Point mutations in a nanobody designed against the acetolactate synthase small subunit

The starting design was a 113-residue nanobody (VHH) that sat across a strand and a neighbouring helix of its target, the small subunit of bacterial acetolactate synthase. Nothing was assayed, and all structures and effects on binding were model predictions.

Target sequence: MSPTLHENLRPNKAIIRDAKRPVLRLLVRNHPGVMSHVCGLFARRAFNMEAILCLPVEDGEKSVILLLVDEDERLEQVIRQLEKLEDVLDITQEEDGHEAFEAMAEYLAAR

Starting design: DVQLVESGGGLVQPGGSLRLSCAASESSSRPLMLAWYRQGPGEQRELVAVIKSVTGPTYADSVKGRFTISRDNAKNMVYLLMSNLRPEDTAVYYCNRRGFPPWGQGTQVTVSS

Co-folded model of the target and the binder:
């Protein structure tokens, strides 16, 4: 038993709202392992993702992945690898992408 | 949302050249990859070329060595330089983000003797 457990976990809105942290939006084919592969590109470079959302779109054959990451020189190398993946159809930098993570933070805070 | 407007199509003889332009609007959504597609009469839309932000462009086999995609980031423009054109290149050409509707009006390229 741990008496110091976190009883009211709140999302860190300062990190989520930090405009220096870019948001990337990926459109991907919804194939097994694609999200693992995308996450692996960051992990292999010790490059932390602060937040990730993945949702199927249209008829479910494609998914949208939103990534909140640090402003970091390693990002160019990760983008290079993402551009080589056959299952990655689009990569977009979203200046307004923080809004999606803020909405999720609001949802979690109400629960 | 970024809006993409195609231009530069026209009538050209076989063996000729033509440069298509794609003007991108200013947008909070900044695509890192843009593509040219084409659709001939009664055919499905097919991918022609992709330009990427970090890695080099890719091309459909049918146009490799004849078409060159390029980008001017300062002007928010993407170009498709088509050389040694053939009648089978006749199509409406579209500039778009890979896998994203809606499609623009396109620009007609007609290769005919």
């Amino acid at each position: 038993m741990s008496p110091t457990l976190h009883e009211n976990l709140r999302p860190n809105k300062a990190i989520i709202r930090d405009a220096k942290r870019p948001v990337l939006r990926l459109l991907v084919r919804n194939h097994p392992g694609v999200m693992s592969h995308v996450c692996g590109l960051f992990a292999r470079r010790a490059f932390n993702m602060e937040a990730i959302l993945c949702l199927p779109v249209e008829d479910g054959e494609k998914s949208v992945i939103l990534l909140l990451v640090d402003e970091d020189e390693r990002l160019e190398q990760v983008i290079r690898q993402l551009e080589k993946l056959e299952d990655v159809l689009d990569i977009t930098q979203e200046e307004d992408g923080h809004e999606a993570f803020e909405a999720m933070a609001e949802y979690l805070a109400a629960r | 949302d970024v809006q993409l407007v195609e231009s530069g199509g026209g009538l050209v003889q076989p063996g000729g050249s033509l440069r298509l332009s794609c003007a991108a609007s200013e947008s909070s959504s900044r695509p890192l990859m843009l593509a040219w597609y084409r659709q001939g009469p009664g055919e499905q839309r097919e991918l022609v070329a992709v330009i990427k932000s970090v890695t080099g462009p890719t091309y459909a086999d049918s146009v490799k060595g004849r078409f060159t995609i390029s980008r001017d980031n300062a002007k928010n423009m993407v170009y498709l330089l088509m050389s040694n054109l053939r009648p089978e290149d006749t199509a409406v050409y579209y500039c778009n983000r890979r896998g994203f509707p809606p499609w623009g009006q396109g620009t007609q390229v007609t290769v005919s003797s």

Residues were numbered sequentially along each chain, without an antibody scheme. In binder CDR1, S28, R30 and L32 paired backbone to backbone with target E95, Q93 and I91, respectively. CDR2 lay against the helix bearing target E76, I79, R80, E83 and K84. In CDR3, R97 formed a salt bridge with target D90, and F100 rested on target L27 and D90.

The first variant combined S28H and V54Y. Binder S28 had lain against target E95 and hydrogen-bonded to D96, while V54 had touched target E76, I79 and R80. Following these mutations, the nanobody was predicted to bind more tightly, and it became the working design. H28 added a hydrogen bond to target E95 and leaned on D96. Y54 extended the packing to target E83 and added a backbone hydrogen bond to R80, although binder S53 lost one bond to E83. The rings probably covered more surface, but this variant did not separate their contributions.

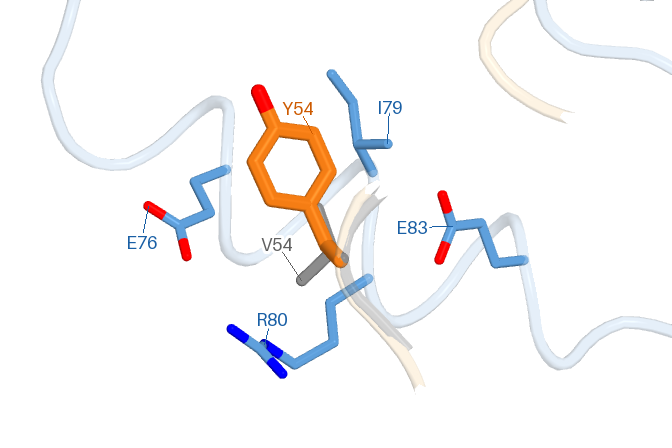
V54Y, with the old side chain gray, the new one orange, and target E76, I79, R80 and E83 blue. Throughout, dashed lines are the polar contacts of just the one model drawn; a bond that most other predictions lack is treated as absent in the text.

Y54K put lysine in place of the tyrosine spanning target E76, I79, R80 and E83. Introducing it sharply lowered the predicted affinity. No reliable pose emerged, but a flexible cation plausibly suited the nonpolar I79 and positive R80 less well than a ring did.

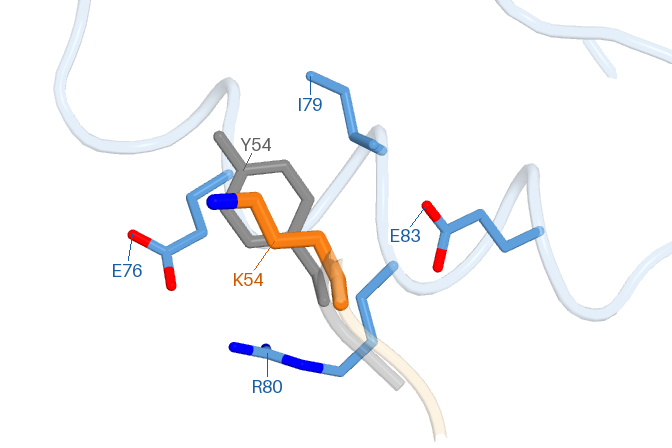
Y54K beside target E76, I79, R80 and E83.

S29F was paired with G99A. Binder S29 had hydrogen-bonded to target E94, and the G99 backbone to target K62. In short, the prediction was much worse binding than the working design. The variant could not be placed with confidence; either the lost hydroxyl or the lost flexibility of glycine could have been responsible.

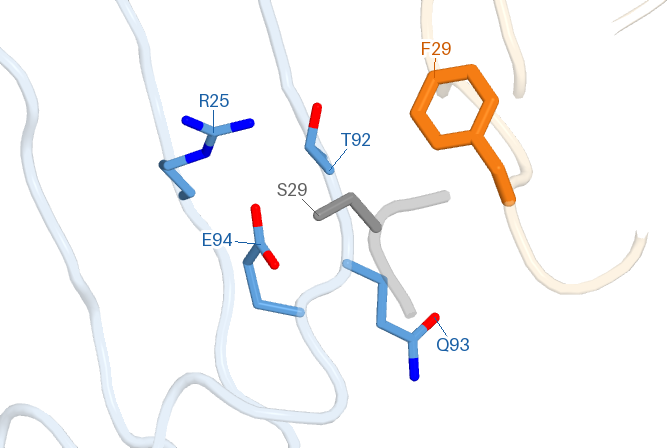
S29F, with the variant laid onto the earlier design's pose, near target R25, T92, Q93 and E94.

S53G and R98Y came next. The binder's S53 backbone had bonded to target E83, while R98 had touched target L89 near the like-charged target R29. With both introduced, the modelled complex was far weaker. Its geometry was uncertain, so contacts offered no explanation; any relief of charge repulsion was apparently outweighed.

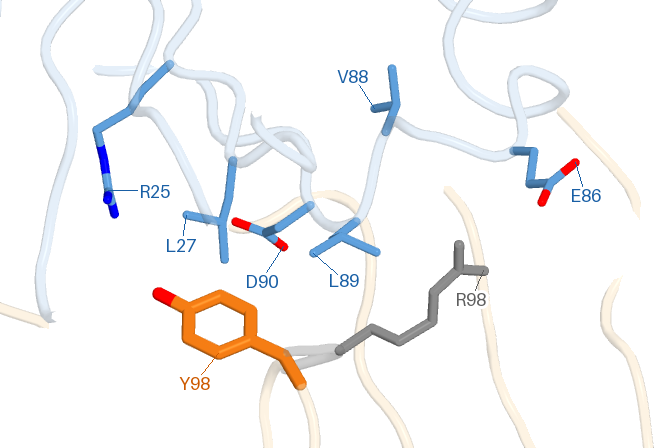
R98Y among target R25, L27, E86, V88, L89 and D90.

L32I and G99D altered the leucine resting on target I79 and I91 and the glycine bonded to target K62. Following these mutations, the target was expected to be bound less well than by the working design. D99 gained a salt bridge with K62, but I32 exchanged I79 for target E83, and binder F100 lost target L27. The ion pair probably did not repay the lost hydrophobic packing.

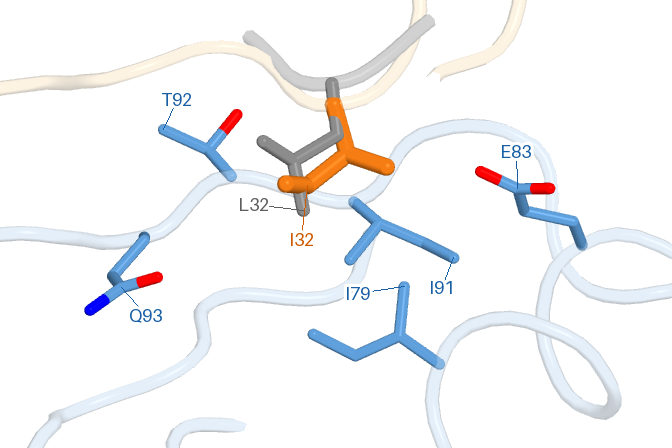
L32I beside target I79, E83, I91, T92 and Q93.

Y54T replaced the ring over target E76, I79, R80 and E83 with threonine. The computed affinity showed a steep decline from the working design. No dependable pose was found; a short, polar side chain may have covered this helix face poorly.

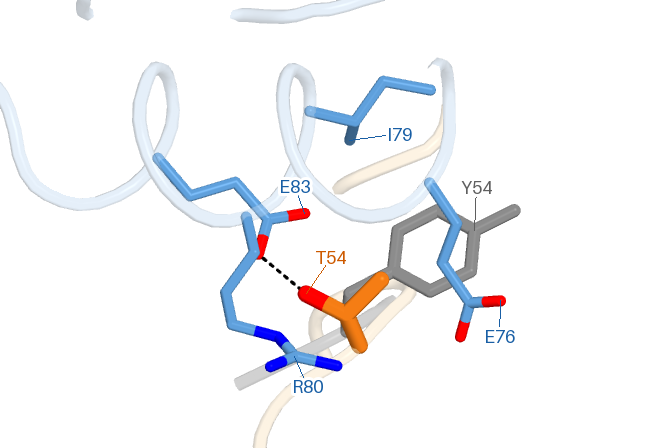
Y54T with target E76, I79, R80 and E83.

R30G was combined with G99S. Binder R30 had held target Q93 through backbone and side chain, and G99 had bonded to target K62. Following this pair, the nanobody was predicted to bind less tightly. G30 only grazed Q93, and S99 scarcely reached target L27 and K62. Binder P31 gained contacts with target I79, I91 and T92, but H28 lost its hydrogen bonds to target E95 and its packing against D96, suggesting that CDR1 had slipped.

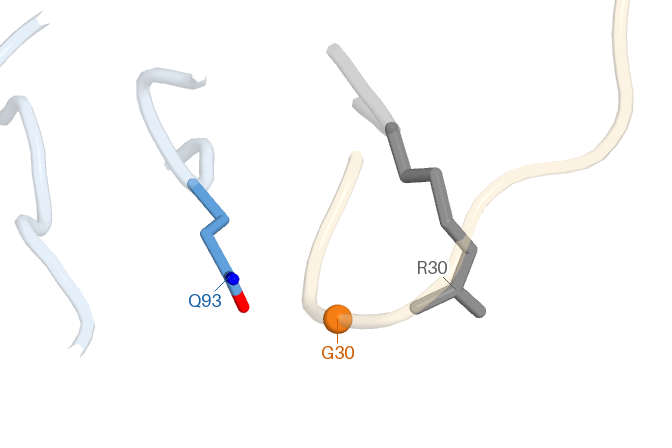
R30G near target Q93, with the old binder laid onto the new pose.

R30E reversed the charge of the same arginine bonded to target Q93. Introducing it greatly lowered the predicted affinity. The pose was unresolved, but repulsion from the nearby target E94, E95 and D96 was a plausible cause.

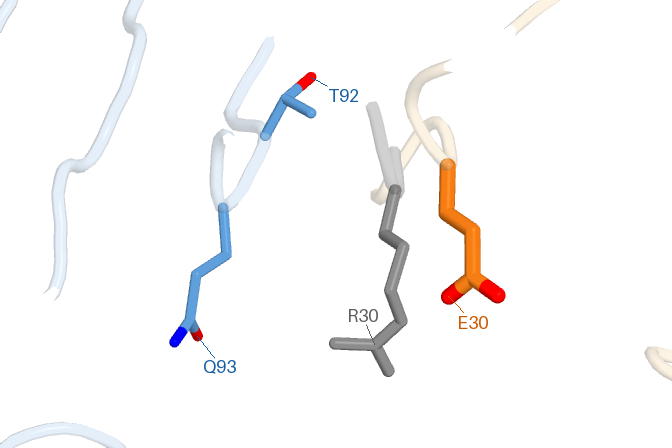
R30E beside target T92 and Q93.

R30Q was then tested with T55S. Binder R30 had bonded to target Q93, while T55 had lain against target R80 and K84 and hydrogen-bonded to E83. In brief, much worse binding was expected. Q30 kept only the backbone pairing. S55 retained the E83 bonds and added one to the R80 backbone, but no longer packed against R80 or K84. Losing the arginine's charge, the threonine's methyl group or both may have mattered.

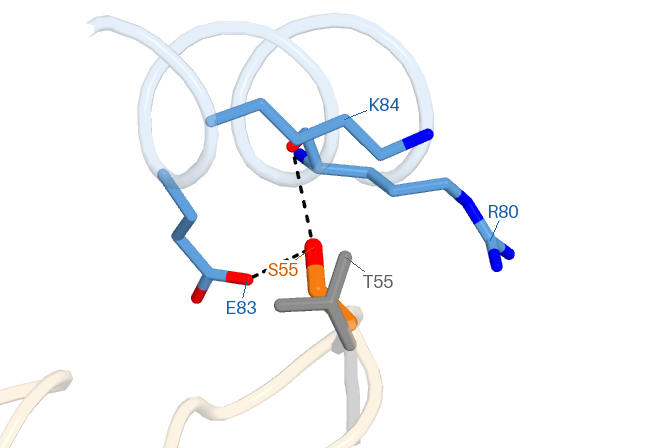
T55S with target R80, E83 and K84.

L32M and F100L changed the leucine against target I79 and I91 and the phenylalanine against target L27 and D90. When they were introduced, the predicted complex was much weaker. M32 kept the same partners, whereas L100 lost D90. This hinted that the flat ring was useful, although a poorer fit of methionine could not be excluded.

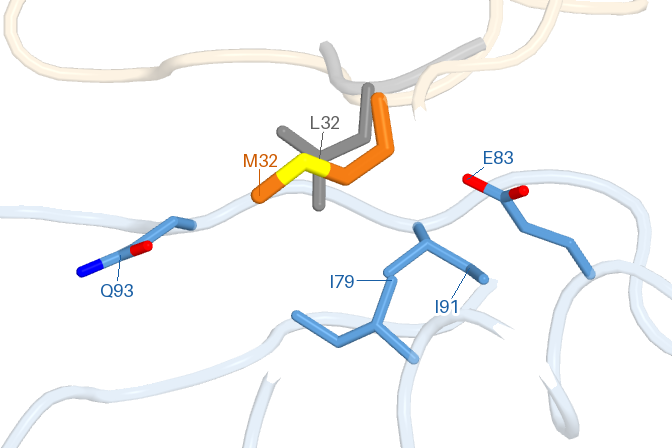
L32M beside target I79, E83, I91 and Q93.

F100Y added a hydroxyl to the ring resting on target L27 and D90. Following this mutation, the target was predicted to be bound better, and the variant became the working design. Y100 kept both contacts and hydrogen-bonded to target R25, while binder M33 lost contact with target E83. The gain probably came from adding a polar bond while preserving the ring's packing.

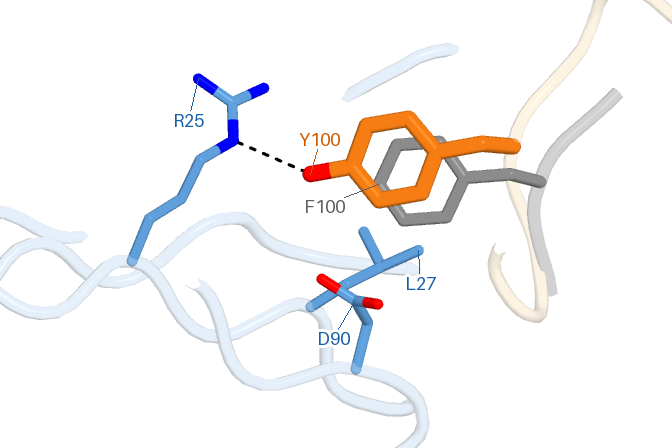
F100Y with target R25, L27 and D90.

H28K and Y54N replaced the histidine contacting target E95 and D96 and the tyrosine on target E76, I79, R80 and E83. The computed affinity fell far below that of the working design. No trustworthy pose was obtained. Asparagine may have shared threonine's shortcomings at position 54, but the lysine's role remained unknown.

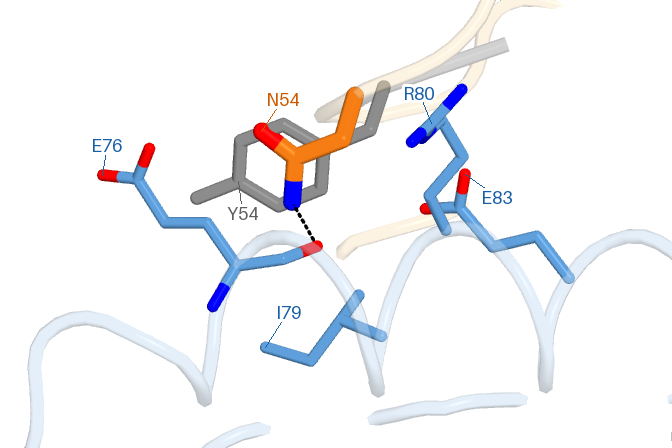
Y54N near target E76, I79, R80 and E83.

Y54V restored the original valine where tyrosine had covered target E76, I79, R80 and E83. Following this reversion, the nanobody was expected to bind less tightly. V54 lost the packing against E83 and the backbone bond to R80, although binder S53 regained its side-chain bond to E83. This isolated a benefit of tyrosine, probably its broader reach across the helix.

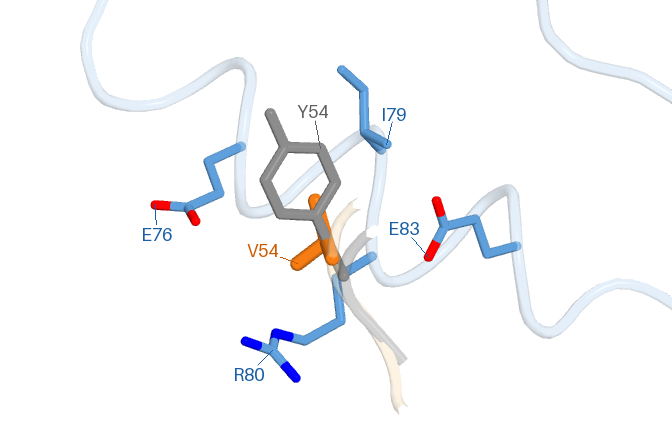
Y54V beside target E76, I79, R80 and E83.

Y54R and Y100W exchanged two tyrosines, one on the target helix and the other contacting target R25, L27 and D90. Introducing them lowered the modelled affinity by a wide margin. Yet R54 formed a salt bridge with target E76, and W100 packed against all three partners and hydrogen-bonded to D90. The hydrogen bonds to target R80 and R25 disappeared, but the contacts did not readily explain so large a drop.

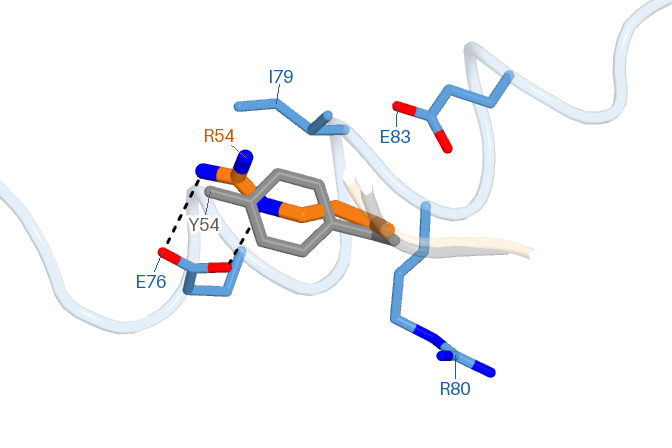
Y54R with target E76, I79, R80 and E83.

S29N enlarged the serine that had hydrogen-bonded to target E94. The prediction, in short, was worse binding. N29 merely leaned on E94 and bonded instead to the target E95 backbone, while binder H28 lost contact with target D96. The amide seemed too long to reproduce the serine's geometry.

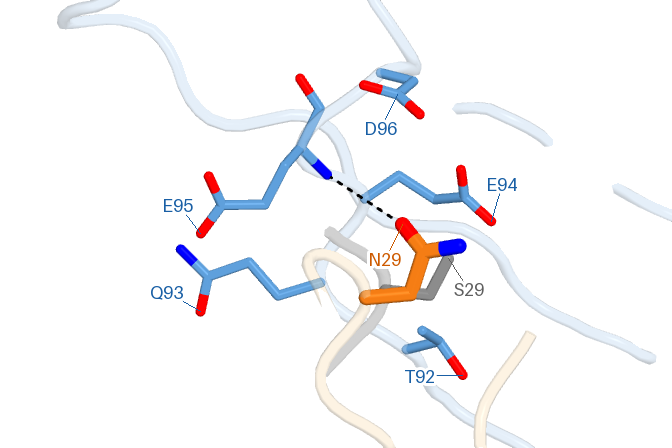
S29N along target T92, Q93, E94, E95 and D96.

L32D and T55D placed aspartates where leucine had met target I79 and I91 and threonine had met target R80, E83 and K84. With these introduced, the computed complex was far weaker. No pose was reliable, but burying a charge against the isoleucines and bringing another close to E83 were both plausible penalties.

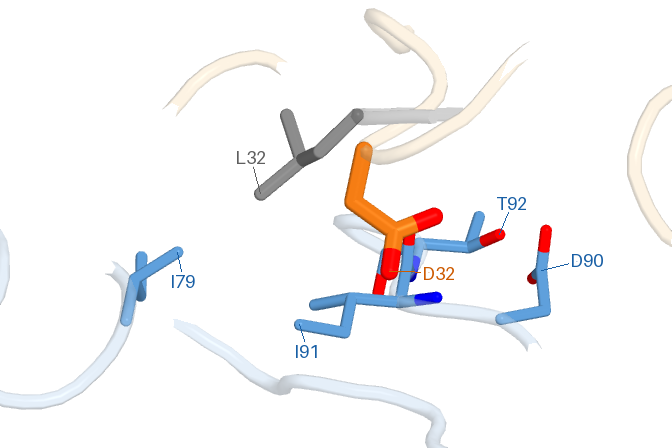
L32D, with the variant laid onto the earlier design's pose, near target I79, D90, I91 and T92.

S53A was combined with P101T. Binder S53 had bonded to target E83 only through its backbone, and P101 had made no steady target contact. Following these mutations, the target was predicted to be bound better than by the working design, and both were kept. A53 preserved the backbone bond and T101 hydrogen-bonded to target E58, although binder Y54 stopped packing against E83. The new bond was a plausible source of the gain, but neither mutation was tested alone.

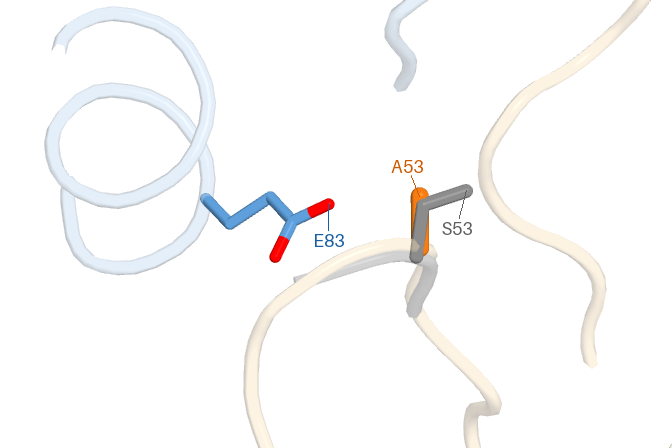
S53A beside target E83.

This variant, carrying S28H, S53A, V54Y, F100Y and P101T, was the best overall. It was predicted to bind far better than the starting design, with a confidently modelled interface.

Final design: DVQLVESGGGLVQPGGSLRLSCAASESHSRPLMLAWYRQGPGEQRELVAVIKAYTGPTYADSVKGRFTISRDNAKNMVYLLMSNLRPEDTAVYYCNRRGYTPWGQGTQVTVSS

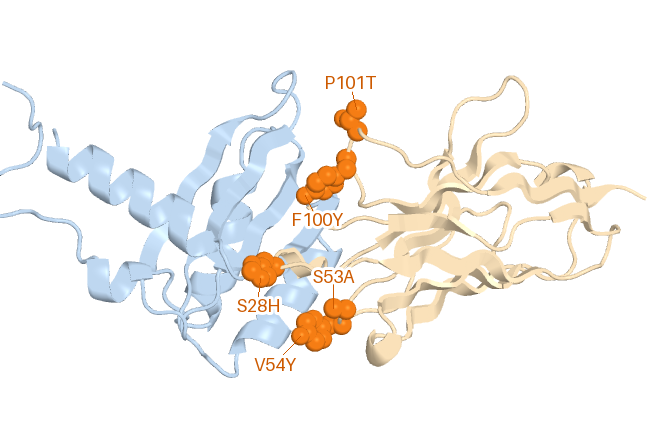
The final complex, with the target pale blue, the binder pale orange and side chains that differ from the start as orange spheres.

Overall, the predictions favored keeping CDR1 paired with the backbone of target I91, Q93 and E95. The preferred binder residues were a small hydroxyl at 29, leucine at 32 against target I79 and I91, and arginine at 30, which ultimately formed a salt bridge with target E95. On the target helix, they favored a broad, uncharged tyrosine at binder position 54, with T55 bonded to target E83. In CDR3, they favored tyrosine at 100 against target R25, L27 and D90, alongside the unvaried R97 salt bridge. Support for binder H28, A53 and T101, and for retaining L32, T55, R98 and G99, came only from paired mutations. The predictions argued against small or positive residues at 54, an acid at 30 and larger residues at 29, and against gaining a salt bridge at the expense of existing packing or hydrogen bonds.